The target is a 2'-5' RNA ligase family protein from Sphingobacteriaceae, possibly a single domain of it, and the binder is a 63-residue minibinder.

Target sequence: MQIFNPAPFTSINSQDYLLVISPNEEVTTAVKEFKRIAKQLIGPFPSFNSKAHITVNHYYDRNALYFDDRVATYRNMISRISSFDISVDGFGYFEHQNTYTIYAKIDLDPDITTTFFKFRKVFGADVRNTPHITIARGLTFEQFKTLWNHFKNLKFQCSFYTEEIVVLKAPLQQCYNHLPMEIQTVFQLKKVL

Starting binder: MDKVYLIKNTDNDDHTYQRFLHIDKDGNAYLQGKLKNPDGKITQQSEKVKLTEEEFEEYLKLI

Predicted complex (target, then binder):
């Protein structure tokens, strides 16, 4: 069991951060359409309004200045990791505590696997996290069966070039009401030409 | 002996984040965060952070 950085953990001025890779417009538009179809089939679900992304790391309940104090270090470390292409191919699912998530699959060849491992080392993320693009989460088994029948054999194949990691910051958790996340900073990968 | 309350539960695709309020026998309040994998096992947790009386009172207004 790993202790995540507890020193910035705080009580009432806590801040959640989400570090993401944003796909291109083609993937973003496709995922939006997949979410629209999913909502038509099973009704609303928690991830309906989120923009397509690949999560690199979550930071929960950090001090409001936690990430601000660490930006220069992370920028330096990330700038040493090469930019790369990500391929999306088909759909998969997770089962987690009696709920299901359907997602667009990322092709994880050795180079991509190594790159995501480097991100997790820099940011202290759980190395078992599988990179993916969420379509629908929080599904009951019945909702999952309906959606999986639609997605399991659906063809979806594309790729996009990735050269940055976007840091999103949640509003302070004064009432925990799912307010929109805002871009705090962007880390540039090392360009490879 | 300590009373432990689940006060935040955030489910994501492949993990759950939980925040706990601990109240010890002397009435001191502490917060602690835990991450769980899909199997329900805790993979990461924070140290307990003691609340001041003011923080505890503010927190109680939220729950």
């Amino acid at each position: 069991m790993q202790i995540f950085n507890p020193a910035p953990f705080t009580s009432i001025n806590s801040q959640d951060y989400l570090l993401v890779i944003s796909p291109n417009e083609e993937v973003t538009t496709a995922v939006k359409e997949f979410k629209r179809i999913a909502k038509q089939l099973i009704g609303p679900f928690p991830s309906f309004n989120s923009k397509a992304h690949i999560t690199v790391n979550h930071y929960y309940d950090r001090n409001a200045l936690y990430f601000d104090d660490r930006v220069a270090t992370y920028r330096n470390m990330i700038s040493r990791i090469s930019s790369f292409d990500i391929s999306v191919d088909g759909f998969g699912y997770f089962e987690h505590q009696n709920t299901y998530t359907i997602y667009a699959k990322i092709d994880l060849d050795p180079d991509i696997t190594t790159t995501f491992f480097k991100f997790r080392k820099v940011f202290g993320a759980d190395v078992r996290n599988t990179p993916h693009i969420t379509i629908a989460r929080g599904l009951t088994f019945e909702q999952f069966k309906t959606l999986w029948n639609h997605f399991k054999n659906l063809k979806f194949q594309c790729s996009f070039y990735t050269e940055e990691i976007v840091v999103l910051k949640a509003p302070l958790q004064q009432c925990y009401n799912h307010l929109p996340m805002e871009i705090q900073t962007v880390f540039q990968l090392k360009k490879v030409l | 002996m300590d009373k432990v309350y689940l006060i935040k539960n955030t489910d994501n695709d492949d993990h759950t984040y939980q925040r706990f309020l601990h109240i010890d026998k002397d009435g001191n309040a502490y917060l602690q965060g835990k991450l769980k994998n899909p199997d329900g096992k805790i993979t990461q947790q924070s140290e307990k952070v003691k609340l001041t009386e003011e923080e505890f009172e503010e927190y109680l207004k939220l729950i």

The site takes in the target's N-terminal loop, a patch around Y60 and D61, and strand residues including F94, H96 and T134. Every structure and effect here comes from computational prediction, and none is measured. Each design is compared with the baseline, the best design so far, and all substitutions are in the binder.

Binder D14 grazes target H96 and N129, while H15 and Y17 both lie against target Y60 and hydrogen-bond to Y60 and D61 respectively. Would D14H, H15T and Y17L hurt how the binder sticks? Yes, they are predicted to hurt badly, and no reliable pose emerges. Losing both rings and their hydrogen bonds may leave this patch poorly covered.

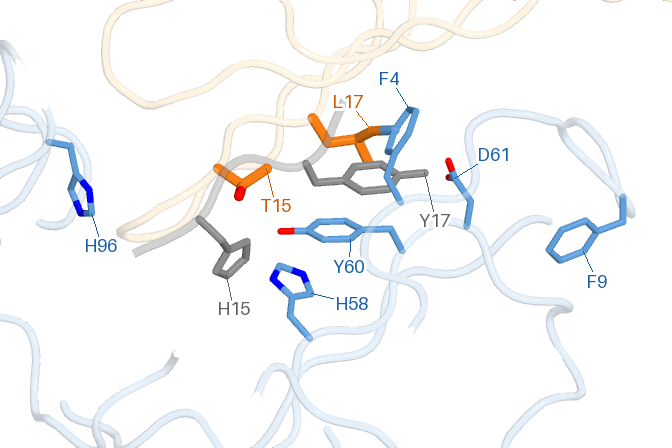
Y17L and H15T near target H58, Y60 and D61, with old side chains gray, new ones orange and target residues blue. Here and below, any dashes link polar atoms that lie close in one sampled model; the text goes by what most predictions agree on, which may be fewer bonds.

Binder K8 forms salt bridges with target D16 and D61, D13 hydrogen-bonds to target H132 and T134, and Y17 to target D61. Tell me if K8M, D13Y and Y17R compromise binding. Yes, predicted binding is severely compromised, and the binder cannot be placed with confidence. Methionine cannot form salt bridges, and tyrosine may be too large for the aspartate's niche.

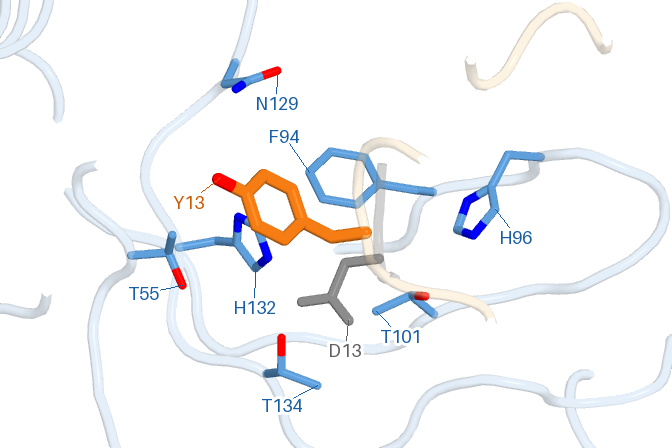
D13Y among target F94, T101, H132 and T134.

Binder D13 also nestles against target F94 and T101, Y17 rests on target Y60, and E47 brushes target P6. What do D13Y, Y17W and E47Q do to affinity? They lower predicted affinity sharply, leaving the pose uncertain. Keeping an aromatic ring at 17 does not rescue a design that again disturbs both D13 and Y17.

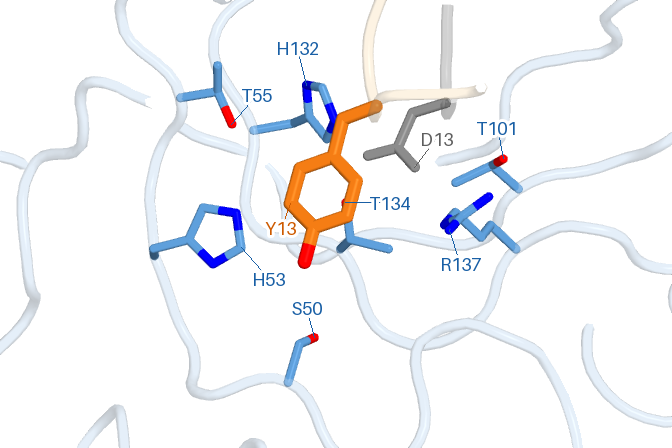
D13Y, overlaid on the baseline's pose, near target T101, H132 and T134.

Binder loop residue D14 sits at the edge of target H96 and N129, and I42 has no lasting contact. Could you let me know whether D14N and I42R tend to improve or spoil binding? They tend to spoil it, by prediction. Binder N14 settles against target N129, but R42 approaches target R128, and repulsion between the arginines may outweigh that gain.

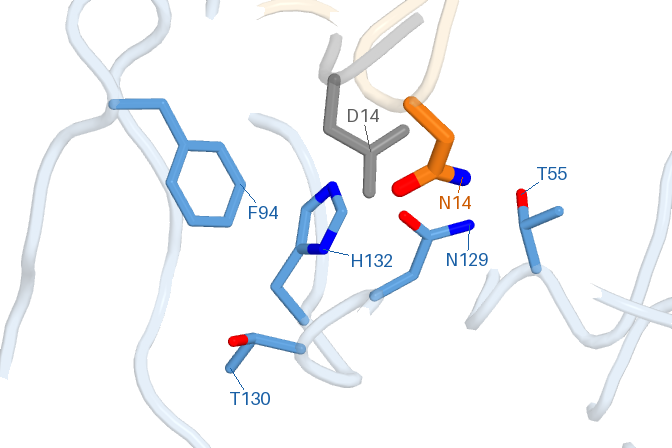
D14N near target F94, N129 and H132.

Binder K8 pairs with target D16 and D61, D11 has a backbone hydrogen bond with target R137, and S46 touches target F4 and F9. True or false: K8Y, D11R and S46M would outperform the baseline. False, they are expected to underperform by far, with no dependable pose. Possibly the charges are at fault, since a positive one leaves the acidic patch and another arrives near target R137.

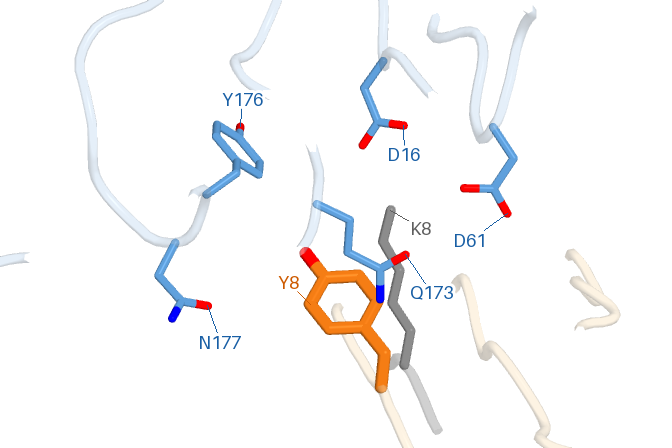
K8Y beside target D16 and D61.

Binder N9, on the first strand, has no consistent contact, and E47 and L51 only skim target P6 and S11. Are N9D, E47L and L51M an upgrade? No, a steep predicted downgrade, without a trustworthy pose. Such sparse contacts do not explain the result.

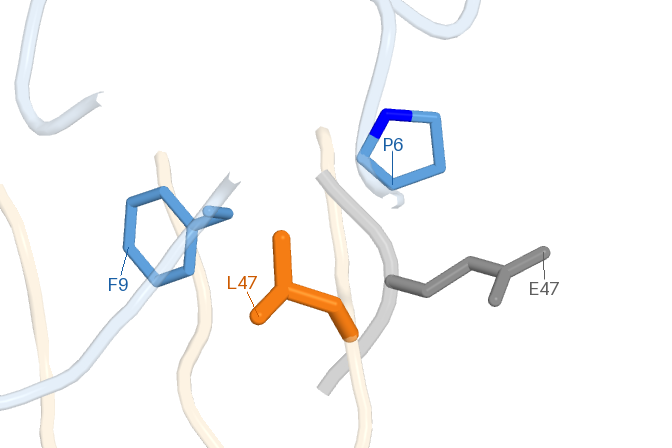
E47L, overlaid on the baseline's pose, near target P6 and F9.

In the binder's loops, P38 leans on target H96 and E47 lightly meets target P6. Would P38L and E47L hurt how the binder sticks? No, they should help, according to the prediction. Binder L38 reaches target F94 as well as H96, while L47 lies against target I3 and makes a backbone hydrogen bond with target F4. Added nonpolar contact plausibly offsets the loss of binder K8's salt bridges. Both substitutions enter the baseline.

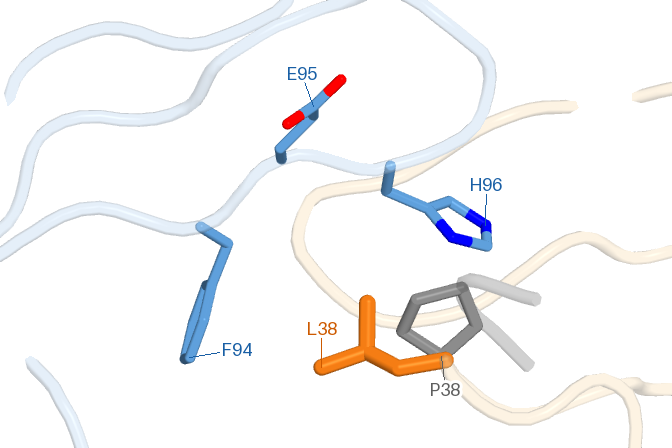
P38L beside target F94, E95 and H96.

Binder K41 now sits near the like-charged target R128, L47 touches target I3 and F4, and helix residue E58 has no stable contact. Tell me if K41Y, L47R and E58L compromise binding. No, predicted binding is intact but no better, so the baseline stands. Binder Y41 hardly reaches target R128, and L58 finds no partner. Binder R47 keeps the leucine's contacts and adds a hydrogen bond to target N5, suggesting that this position needs no particular side chain as long as those contacts survive.

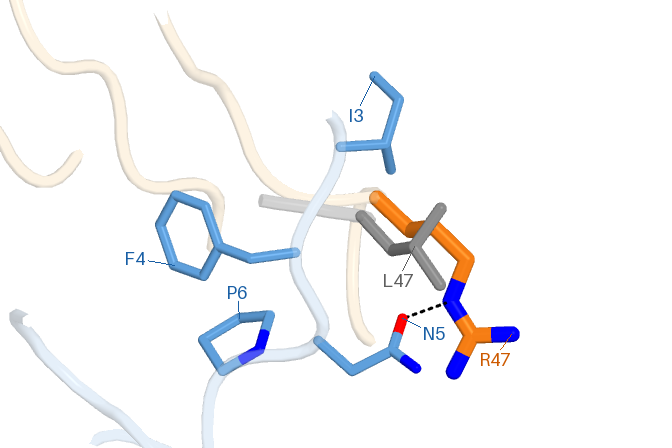
L47R beside target I3, F4 and N5.

Binder loop residue D39 makes no regular contact, and nearby K41 faces target R128. What do D39W and K41W do to affinity? They lower it, as modelled. Binder W39 rests on target R128 and W41 engages nothing, while the pose shifts and binder H15 loses its backbone hydrogen bond with target H96. Two bulky rings may be more than this loop can accommodate.

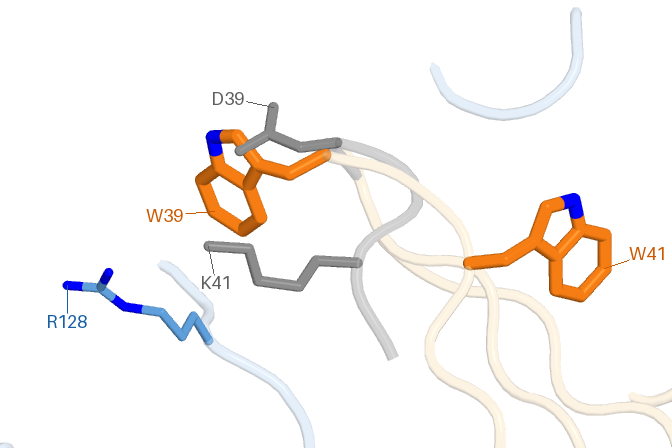
D39W and K41W near target R128.

Binder N12 grazes target H58, Y60, H96 and R137, N37 hydrogen-bonds to target D126, and Q44 touches target F4 and hydrogen-bonds to target N57 and R62. Please let me know whether N12M, N37D and Q44E tend to improve or spoil binding. The prediction is that they spoil it. Binder M12 meets target R137 and D37 forms a salt bridge with target R128, but E44 keeps only the F4 contact. The lost hydrogen bonds at 37 and 44 may cost more than the new contacts repay.

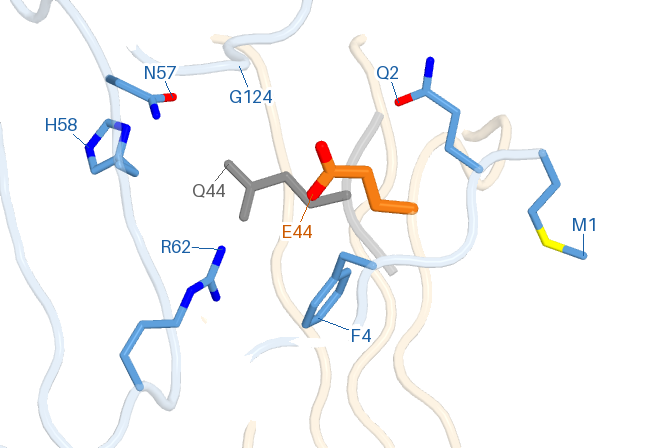
Q44E near target F4, N57 and R62.

Binder D13 hydrogen-bonds to target H132 and T134, D14 to target N129, and Q44 to target N57 and R62. True or false: D13P, D14E and Q44K would outperform the baseline. False, they are predicted to fall far short. The pose moves, with binder P13 touching only target R137, E14 still bonded to target N129, and K44 lying on target Q2 and F4. Proline cannot supply the aspartate's hydrogen bonds, which may unseat the loop.

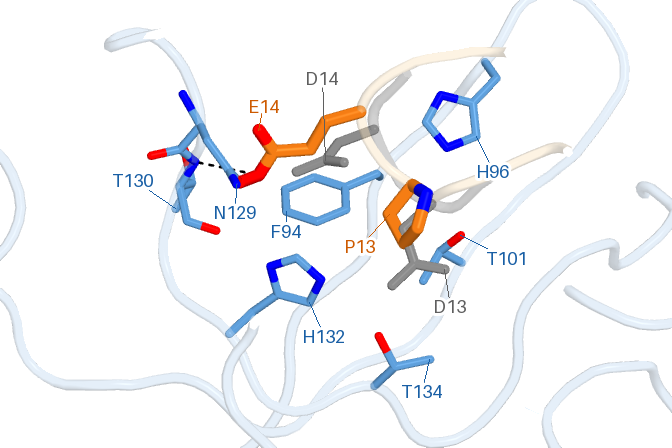
D13P and D14E near target N129, H132 and T134.

On the binder's strands, K8 and T10 currently lack steady partners, and G33 just brushes target F4. Are K8R, T10I and G33Y an upgrade? Yes, a predicted upgrade. Binder R8 restores the salt bridges with target D16 and D61, I10 lies against target Y60, and Y33 covers target N5 and P8 and hydrogen-bonds to N5. The larger side chains seem to fill gaps with matching chemistry, though their separate shares are unknown. All three join the baseline.

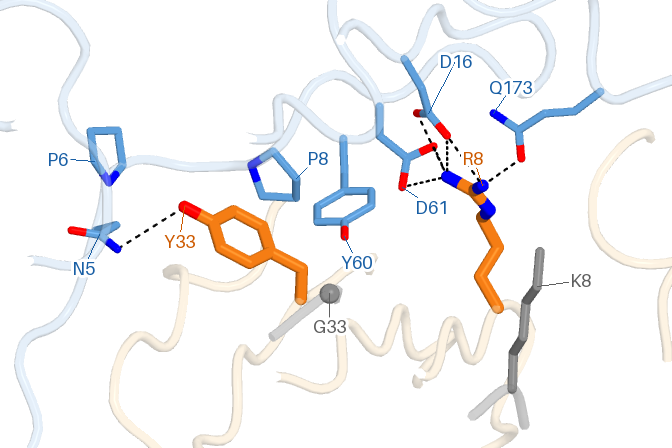
K8R and G33Y with target N5, P8, D16 and D61.

Binder D11 touches target Q97 and R137, D13 now adds a salt bridge with target R137 to its hydrogen bonds, and Y17 spans target Y60 and D61. Would D11S, D13S and Y17N hurt how the binder sticks? Yes, the predicted harm is large, and the pose is unresolved. These small, neutral replacements probably lack the charge and reach of the originals.

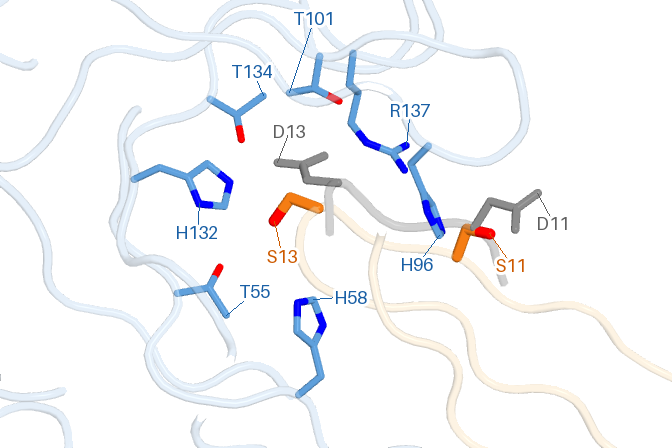
D13S and D11S, overlaid on the baseline's pose, near target H132, T134 and R137.

Binder R8 bridges target D16 and D61, D13 holds target H132, T134 and R137, and Y17 hydrogen-bonds to target D61. Tell me if R8K, D13E and Y17I compromise binding. Yes, computed binding suffers greatly, with no credible pose. The charges are preserved, so the cause may be altered side-chain geometry, the missing tyrosine, or both.

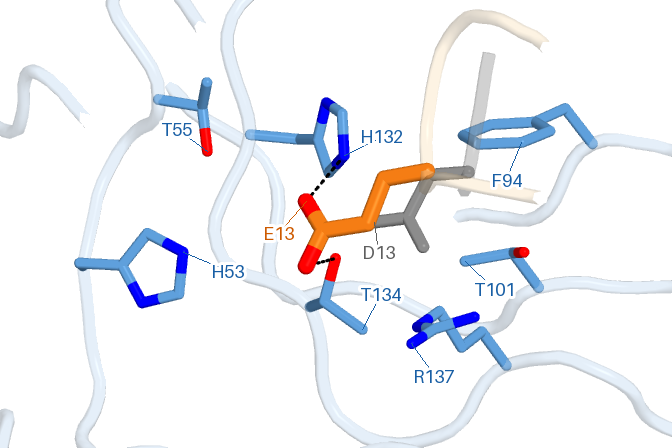
D13E near target H132, T134 and R137.

Binder R19, on the second strand, forms a salt bridge with target D61 and hydrogen-bonds to the backbone of target F9, while T43 skims target D126. What do R19I and T43Y do to affinity? They lower predicted affinity steeply. Binder I19 still touches target F9 and D61, and Y43 rests on target D126, but both of the arginine's polar links vanish. A nonpolar side chain likely suits the charged D61 poorly.

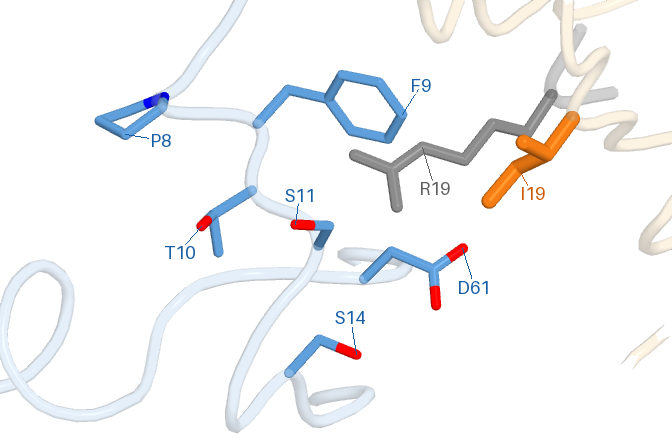
R19I near target F9 and D61.

The best design carries K8R, T10I, G33Y, P38L and E47L. It has a confidently modelled interface and is predicted to bind far better than the starting binder.

Final binder: MDKVYLIRNIDNDDHTYQRFLHIDKDGNAYLQYKLKNLDGKITQQSLKVKLTEEEFEEYLKLI

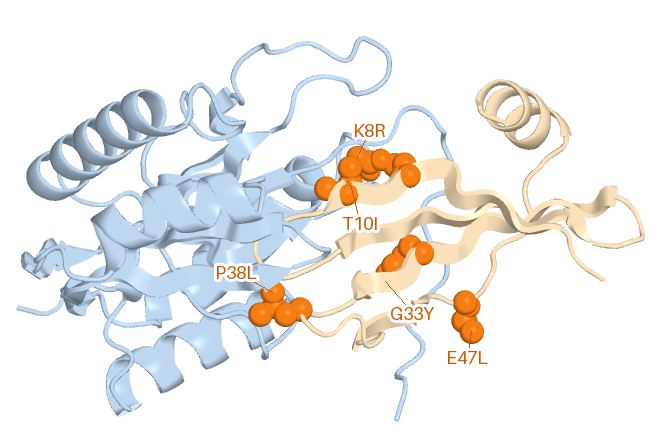
The final complex, with the target pale blue, the binder pale orange and side chains that differ from the start as orange spheres.

The predictions favor a binder that meets target D16 and D61 with arginines at 8 and 19, and surrounds target Y60 with I10, H15 and Y17. They favor aspartate at 13, facing target H132, T134 and R137. Every design replacing binder D13 or Y17 fares far worse, although neither is ever changed alone. Farther out, they favor leucine at 38 against target F94 and H96, and tyrosine at 33 against target N5 and P8, while position 47 appears to accept leucine or arginine. They argue against trading polar links for mere bulk, putting paired tryptophans at 39 and 41, or adding positive charge near target R128 and R137.